The binder, an antibody Fv, covered a polar surface of Cystatin-B made of loops, short stretches of strand and part of a helix, with a cluster of aspartates among its side chains.

Target sequence: MMCGAPSATQPATAEIQAIADKVKSQLEEKENKTFPVFKAVEFKSQVVAGRNLFIKVQVDDDDFVHLRVFESLPHENKPLTLSSYQTNKSRHDELTYF

Starting design: VH: QVQLQESGPGLVKPSETLSLTCTVSGYSINGNRAWGWIRQPPGKGLEWIGSINHKGNTYYNPSLKTRVTISVDTSKNQFSLKLSSVTAADTAVYYCARVKLRNIGGNIIVPDRVDIWGQGTMVTVSS VL: QSALTQPPSASGSPGQSVTISCTGTSSDIGKFNLVSWYQQHPGKAPKLMIYEGEPDKSGVPDRFSGSKSGNTASLTVSGLQAEDEADYYCSSSAEGNTYVFGGGTKLTVL

The two are predicted to dock like this:
Amino acid sequence: MMCGAPSATQPATAEIQAIADKVKSQLEEKENKTFPVFKAVEFKSQVVAGRNLFIKVQVDDDDFVHLRVFESLPHENKPLTLSSYQTNKSRHDELTYF
Amino acid sequence: QVQLQESGPGLVKPSETLSLTCTVSGYSINGNRAWGWIRQPPGKGLEWIGSINHKGNTYYNPSLKTRVTISVDTSKNQFSLKLSSVTAADTAVYYCARVKLRNIGGNIIVPDRVDIWGQGTMVTVSS
Amino acid sequence: QSALTQPPSASGSPGQSVTISCTGTSSDIGKFNLVSWYQQHPGKAPKLMIYEGEPDKSGVPDRFSGSKSGNTASLTVSGLQAEDEADYYCSSSAEGNTYVFGGGTKLTVL
Repeated sequence: MMCGAPSATQPATAEIQAIADKVKSQLEEKENKTFPVFKAVEFKSQVVAGRNLFIKVQVDDDDFVHLRVFESLPHENKPLTLSSYQTNKSRHDELTYF
Repeated sequence: QVQLQESGPGLVKPSETLSLTCTVSGYSINGNRAWGWIRQPPGKGLEWIGSINHKGNTYYNPSLKTRVTISVDTSKNQFSLKLSSVTAADTAVYYCARVKLRNIGGNIIVPDRVDIWGQGTMVTVSS
Repeated sequence: QSALTQPPSASGSPGQSVTISCTGTSSDIGKFNLVSWYQQHPGKAPKLMIYEGEPDKSGVPDRFSGSKSGNTASLTVSGLQAEDEADYYCSSSAEGNTYVFGGGTKLTVL
């Protein structure tokens, strides 16, 4: 897959929180647990055929997950996909390509 | 405010099984933490016993591994320690613990620190 | 083995600084770089004081700090006060997803 460089890290927006919420159940299934706290704090984006979103989500005090979410092109009308994730990250762990 | 409270018999006979329960209040045991046991013989230092994570994986001190079982009862929000074949050397204060985990890269997840300790309970092994 | 090495005792006068060392190996401190420090007053449970070189934000004073170089970590307590008299334990992640403690240091405030 051909990828552009990810953007600079930006604060999460209401749109990014909504995207995180839409993939929350995919994460909960993969981790076999619920996440009562799920607050997006920052993100990066990368242009692919669609876009990859790398979202830092707070799940507990000093406890973060990094999500990689694929959003297809608009006319494709495909659901958001949780492509990959990293758990047990700290606030200071930088969002990176993964 | 998260609290951990140990419970169980304070006296155990040699060769029997030491059994302790830790009741967790103010935090779900299925939260994003691990749950551990630590002991301290009188007048001596701290010794890690082991832990269990939210997926049920257990990790034990190699010197105790053959005698230790740690388990979780999610319906009671509790976790437990069983230490078999005890001797006088197992006499100690036993602490339950909440363990913060850390991803050190490549989704390799290890114990970072004990952020909450129980008050400790003395267990004496004596005939 | 796997235990971290600490001096058995340390002392200082009120207002001075004291440093307590904690020496591990490439299988613990050197591998994971995750060192914490705990304070234990007599008859009490240990309390987390330092992680990642910084005081725990649950009310630990800024005069407590930590550092690490190679396989050795250090706890520094500046501006010593009488209440700092306690046992101090370092800790580290270790191989096999285990956790290890140092032998403890009794800090005396003279």

Residues are numbered sequentially along each chain. Binder residues carry VH or VL, and those with neither label belong to the target. All structures were computed predictions, and the outcomes came from evaluating their interfaces, not from experiments. Each variant was built on the working design, the best one up to that point.

## Variant 1: VH 30 and VL 51

VH N30T/VL Y51H changed two peripheral residues: VH N30 in CDR-H1 grazed target K33, and VL Y51 in the framework grazed D62. The pair was predicted to be harmless but brought no gain, and was not kept. The threonine stayed marginal and the histidine had no stable partner, so little seemed to be at stake.

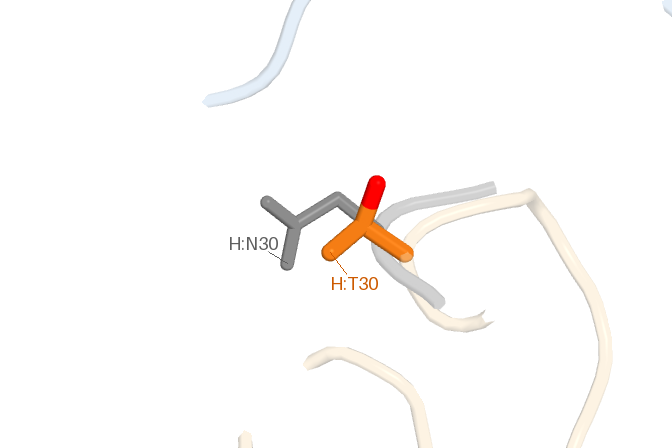
VH N30T is shown with the old side chain gray and the new one orange; target residues, blue in close-ups, are too distant to appear here. Each close-up shows one of several predicted models, with close polar atoms joined by dashes; the text follows the consensus of the predictions, so the two can differ.

## Variant 2: VH 33 and 103

VH R33H/N103H replaced two well-connected residues. In CDR-H1, VH R33 formed salt bridges with D60 and D63 and hydrogen-bonded to the D61 backbone. In CDR-H3, VH N103 bonded to the backbones of T87 and N88 and lay against N88 and K89.

The changes were predicted to be harmful and were dropped. VH H33 held no lasting contact, probably being too short and too weakly charged for the aspartates. VH H103 kept the N88 bond but lost the one to T87. Either loss could have mattered.

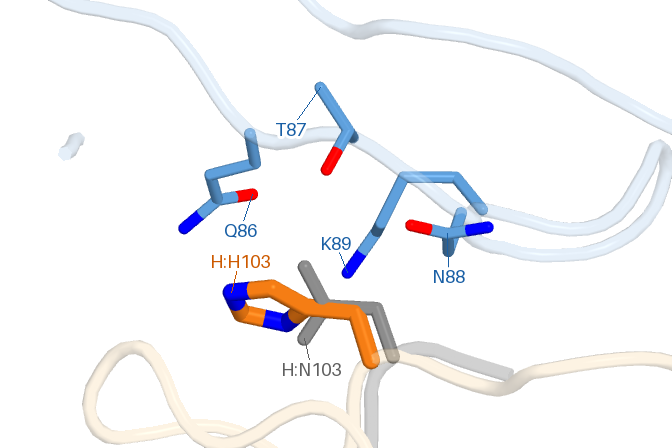
VH N103H is shown beside target Q86, T87, N88 and K89.

## Variant 3: VH 30 and VL 51

VH N30T/VL Y51D returned to the residues that brushed target K33 and D62. The prediction was neutral, leaving the working design unchanged. The threonine remained peripheral and the aspartate found no partner, again suggesting that the VL tyrosine contributed little.

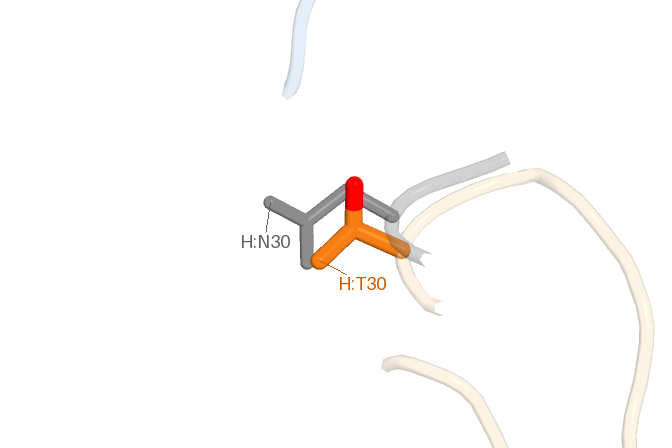
VH N30T is shown with no target residue near enough to draw.

## Variant 4: VH 30 and 102

VH N30L/R102Q altered the marginal asparagine and a CDR-H3 arginine that formed a salt bridge with D93. This was predicted to be harmless, though not an advance worth keeping. The leucine only skimmed target K33, while the glutamine hydrogen-bonded to D93, apparently an adequate substitute for the charge pair.

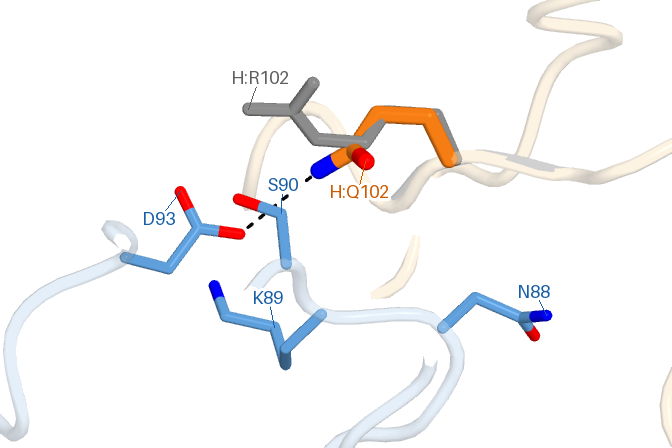
VH R102Q is shown with target N88, K89, S90 and D93.

## Variant 5: VH 32 and 109

Before VH N32T/I109W, the CDR-H1 asparagine touched and hydrogen-bonded to D63, and the CDR-H3 isoleucine rested on N88. The variant was predicted to be very harmful and was discarded. It could not be placed reliably on the target, so no contacts explain the result. Crowding by tryptophan near N88 is one possibility, but neither change was tested alone.

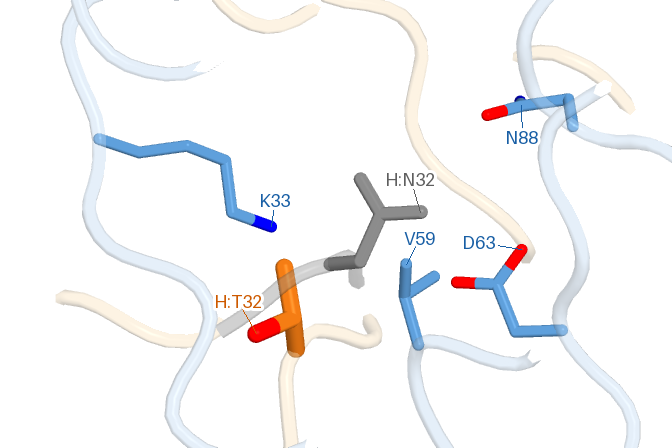
VH N32T is shown with target K33, V59, D63 and N88.

## Variant 6: VH 102 and 109

VH R102A/I109R removed the arginine paired with D93 and put another in place of the isoleucine against N88. Predicted to be severely harmful, it too was discarded, and its binding geometry was uncertain. Alanine cannot offer D93 the hydrogen bond that glutamine did, and a long, charged side chain may fit poorly at VH 109.

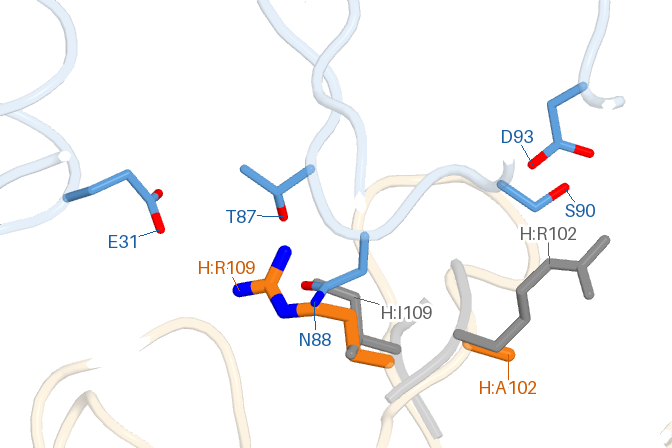
VH R102A/I109R is overlaid on the earlier design's pose, with target E31, T87, N88, S90 and D93.

## Variant 7: VH 31 and 108

VH G31Y/I108G changed a CDR-H1 glycine that scarcely reached target K33 and a CDR-H3 isoleucine with no consistent contact. The pair was predicted to be helpful and entered the working design.

VH Y31 lay against F35, P36 and D60, hydrogen-bonded to the V59 backbone, and used its own backbone to bond to target K33. VH G108 made no stable contact. The ring probably filled an unused, partly nonpolar patch, although an effect of glycine on loop shape cannot be excluded.

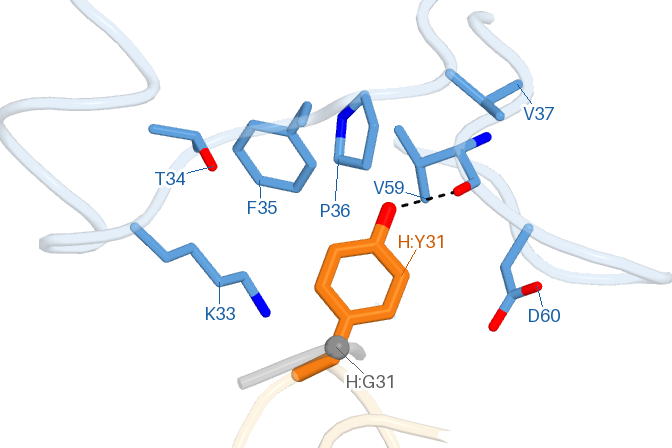
VH G31Y is shown with target K33, F35, P36, V59 and D60, among others.

## Variant 8: VH 32 and 33

VH N32L/R33K replaced the asparagine then hydrogen-bonded to target K33 and D63, and the arginine bridging D60 and D63. These changes were predicted to be helpful and were carried forward.

VH L32 nestled against V59, D60 and D63, and its backbone bonded to N88. VH K33 kept a salt bridge to D60. Added nonpolar contact plausibly outweighed the lost polar bonds, while lysine, unlike the earlier histidine, preserved a full positive charge.

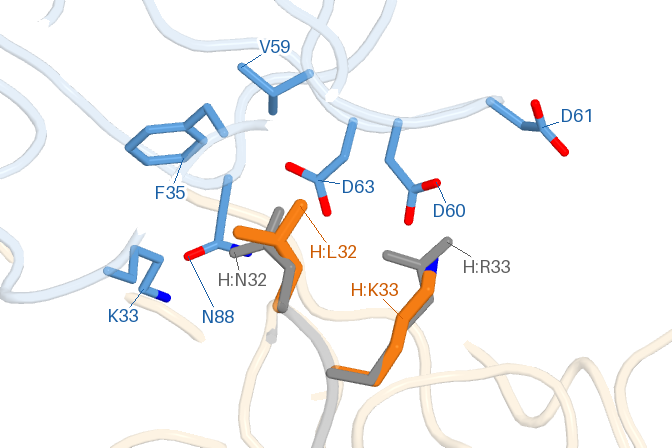
VH N32L/R33K is shown with target K33, F35, V59, D60, D61, D63 and N88.

## Variant 9: VH 31 and 32

VH Y31L/L32Y swapped the tyrosine on F35, P36 and D60 with the leucine on V59, D60 and D63. The swap was predicted to be harmful and was rejected. VH L31 only brushed target K33, while VH Y32 reached F35 and D63 but not V59 or D60. The ring's position seemed to matter more than its mere presence in the loop.

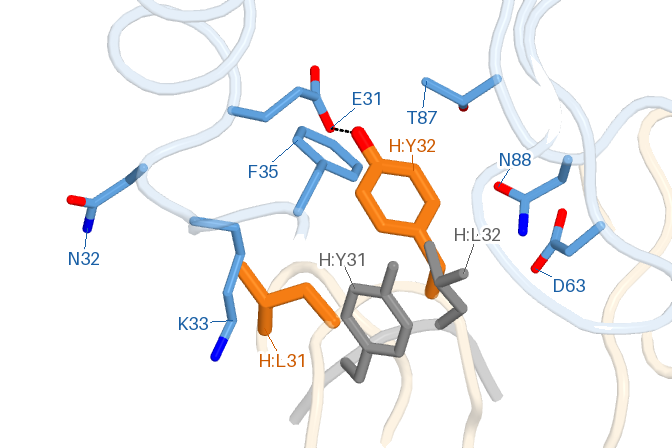
VH Y31L/L32Y is shown with target residues including K33, F35, D63 and N88.

## Variant 10: VH 31 and VL 51

VH Y31H/VL Y51H substituted histidines for the tyrosine covering F35 and P36 and the one grazing D62. The result was predicted to be harmful, so both tyrosines stayed.

VH H31 retained only its backbone bond to target K33, and VH K33 lost its bridge to D60. VL H51 remained marginal. Since the VL change had been tolerated earlier, the smaller, more polar ring at VH 31 was the likelier cause.

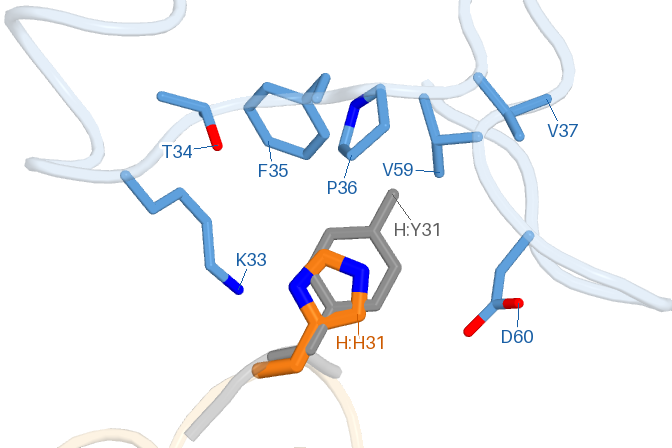
VH Y31H is shown with target K33 through V37, V59 and D60.

## Variant 11: VH 31 and 103

VH Y31F/N103T changed the tyrosine bonded to the V59 backbone and the asparagine lying along T87, N88 and K89. The combination was predicted to be harmless, without displacing the working design.

VH F31 still met F35 and D60 but lost P36 and the V59 bond. VH T103 kept both the T87 and N88 hydrogen bonds. A six-membered ring and a small polar residue apparently preserved enough.

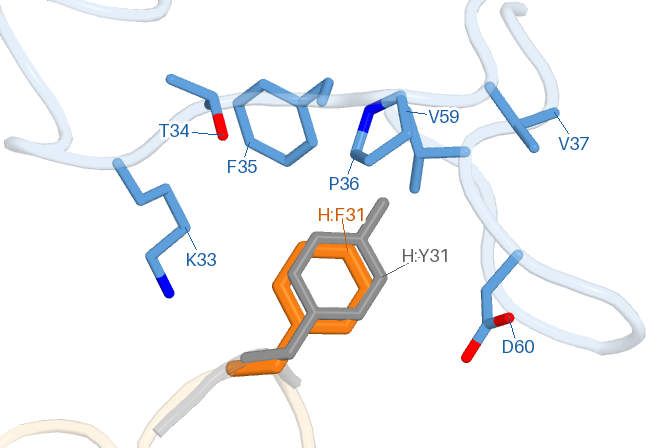
VH Y31F is shown with target K33 through V37, V59 and D60.

## Variant 12: VH 55 and 99

VH K55W/V99F replaced a CDR-H2 lysine salt-bridged to the helical residue E31 and a CDR-H3 valine without a regular target partner. Predicted to be helpful, both changes joined the working design.

VH W55 hydrogen-bonded to E31 and spread across E31 and T87, and neighbouring VH H54 gained a bond to N88. Tryptophan may suit this spot by combining a hydrogen-bond donor with a broad surface. VH F99 had no stable target contact but could have helped indirectly.

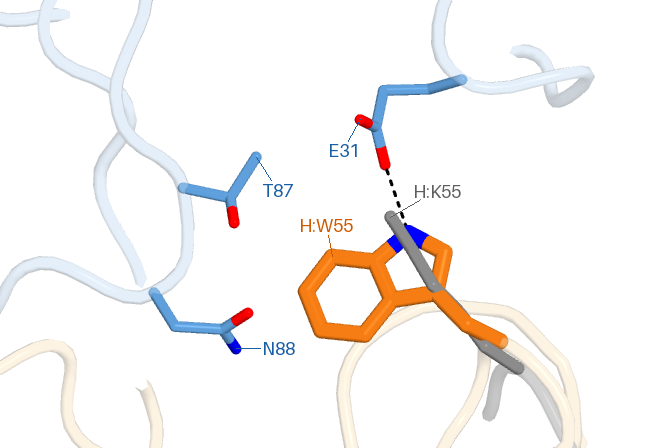
VH K55W is shown with target E31, T87 and N88.

## Variant 13: VH 31 and 103

VH Y31F/N103L again altered the tyrosine on F35 and P36 and the asparagine bonded to T87 and N88. It was predicted to be very harmful and was dropped, with no dependable model of the complex. Phenylalanine had been tolerated in an earlier background, so suspicion fell on leucine, whose side chain cannot hydrogen-bond as asparagine and threonine can.

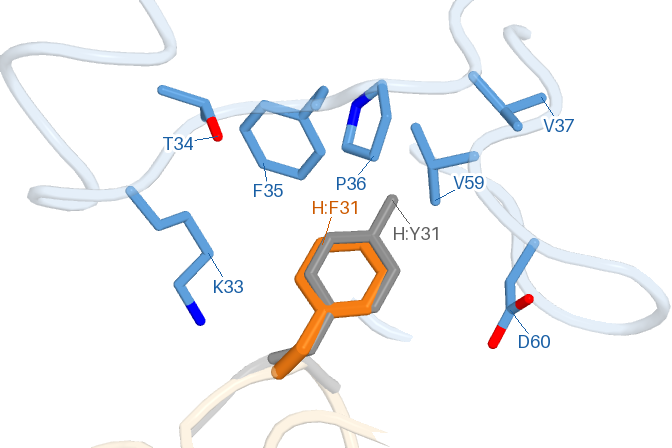
VH Y31F is overlaid on the earlier design's pose, with target K33 through V37, V59 and D60.

## Variant 14: VH 109 and VL 33

VH I109L/VL N33D changed the isoleucine against N88 and a CDR-L1 asparagine with no persistent contact. The pair was predicted to be harmless but no better, and was not adopted. The aspartate stayed unengaged, while leucine maintained the N88 contact, probably because it resembles isoleucine in size and character.

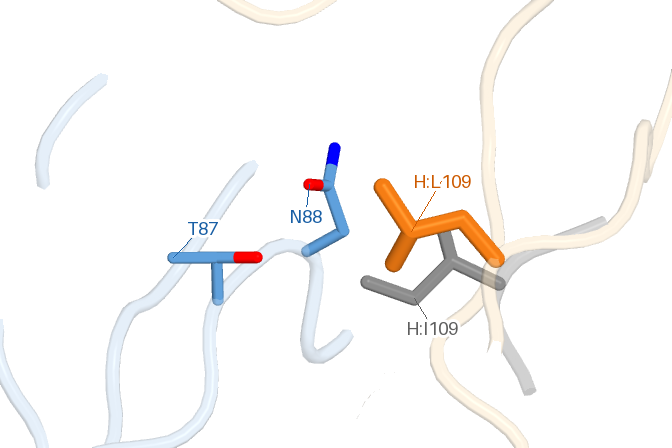
VH I109L is shown with target T87 and N88.

## Variant 15: VH 111 and 115

VH P111I/D115S changed two CDR-H3 residues that did not consistently meet the target. The predicted effect was neutral, and the working design stood. Neither replacement engaged the target, and a new salt bridge from VH K33 to D62 brought no evident benefit.

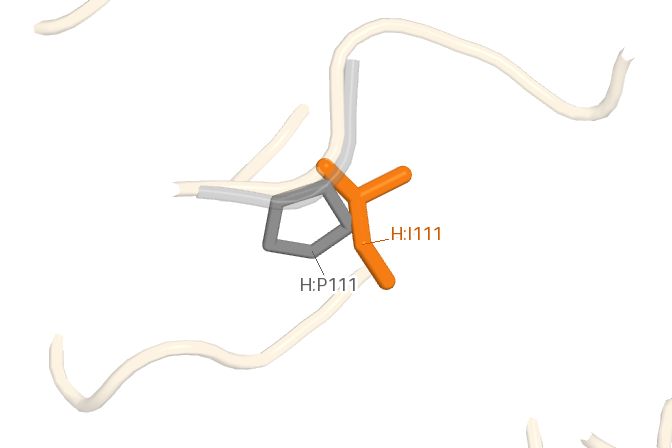
VH P111I is shown with no target residue close enough to draw.

## The final design

The best design carried VH G31Y/N32L/R33K/K55W/V99F/I108G with VL unchanged. It was predicted to be far better than the start, and its interface was modelled with confidence.

Final design: VH: QVQLQESGPGLVKPSETLSLTCTVSGYSINYLKAWGWIRQPPGKGLEWIGSINHWGNTYYNPSLKTRVTISVDTSKNQFSLKLSSVTAADTAVYYCARFKLRNIGGNGIVPDRVDIWGQGTMVTVSS VL: QSALTQPPSASGSPGQSVTISCTGTSSDIGKFNLVSWYQQHPGKAPKLMIYEGEPDKSGVPDRFSGSKSGNTASLTVSGLQAEDEADYYCSSSAEGNTYVFGGGTKLTVL

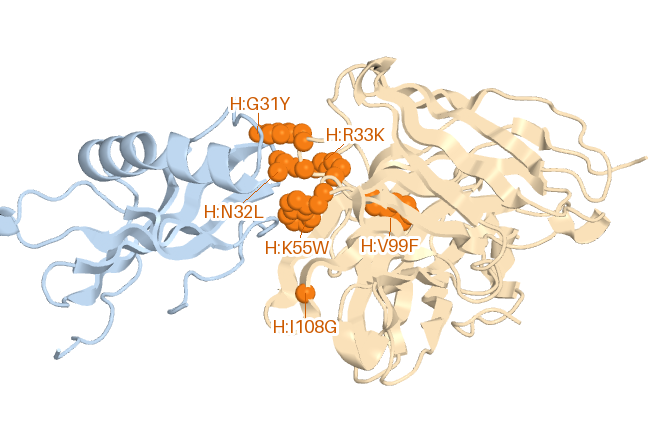
The whole final complex is shown with the target pale blue, the binder pale orange and side chains that differ from the start as orange spheres.

On this surface of Cystatin-B, the predictions favored close packing added to a charged, hydrogen-bonded VH interface. They preferred tyrosine or phenylalanine at VH 31 against F35, leucine at VH 32 against V59, and tryptophan at VH 55 across E31 and T87, though each arrived with a second change. Positive side chains at VH 33, 100 and 113 matched the aspartate cluster. The loop around N88 suited asparagine or threonine at VH 103 and isoleucine or leucine at VH 109, while D93 accepted arginine or glutamine at VH 102.

With the same caution about paired changes, the predictions argued against leucine or histidine at VH 31, threonine or tyrosine at VH 32, losing the charge at VH 33, nonpolar side chains at VH 102 or 103, and bulky or charged ones at VH 109.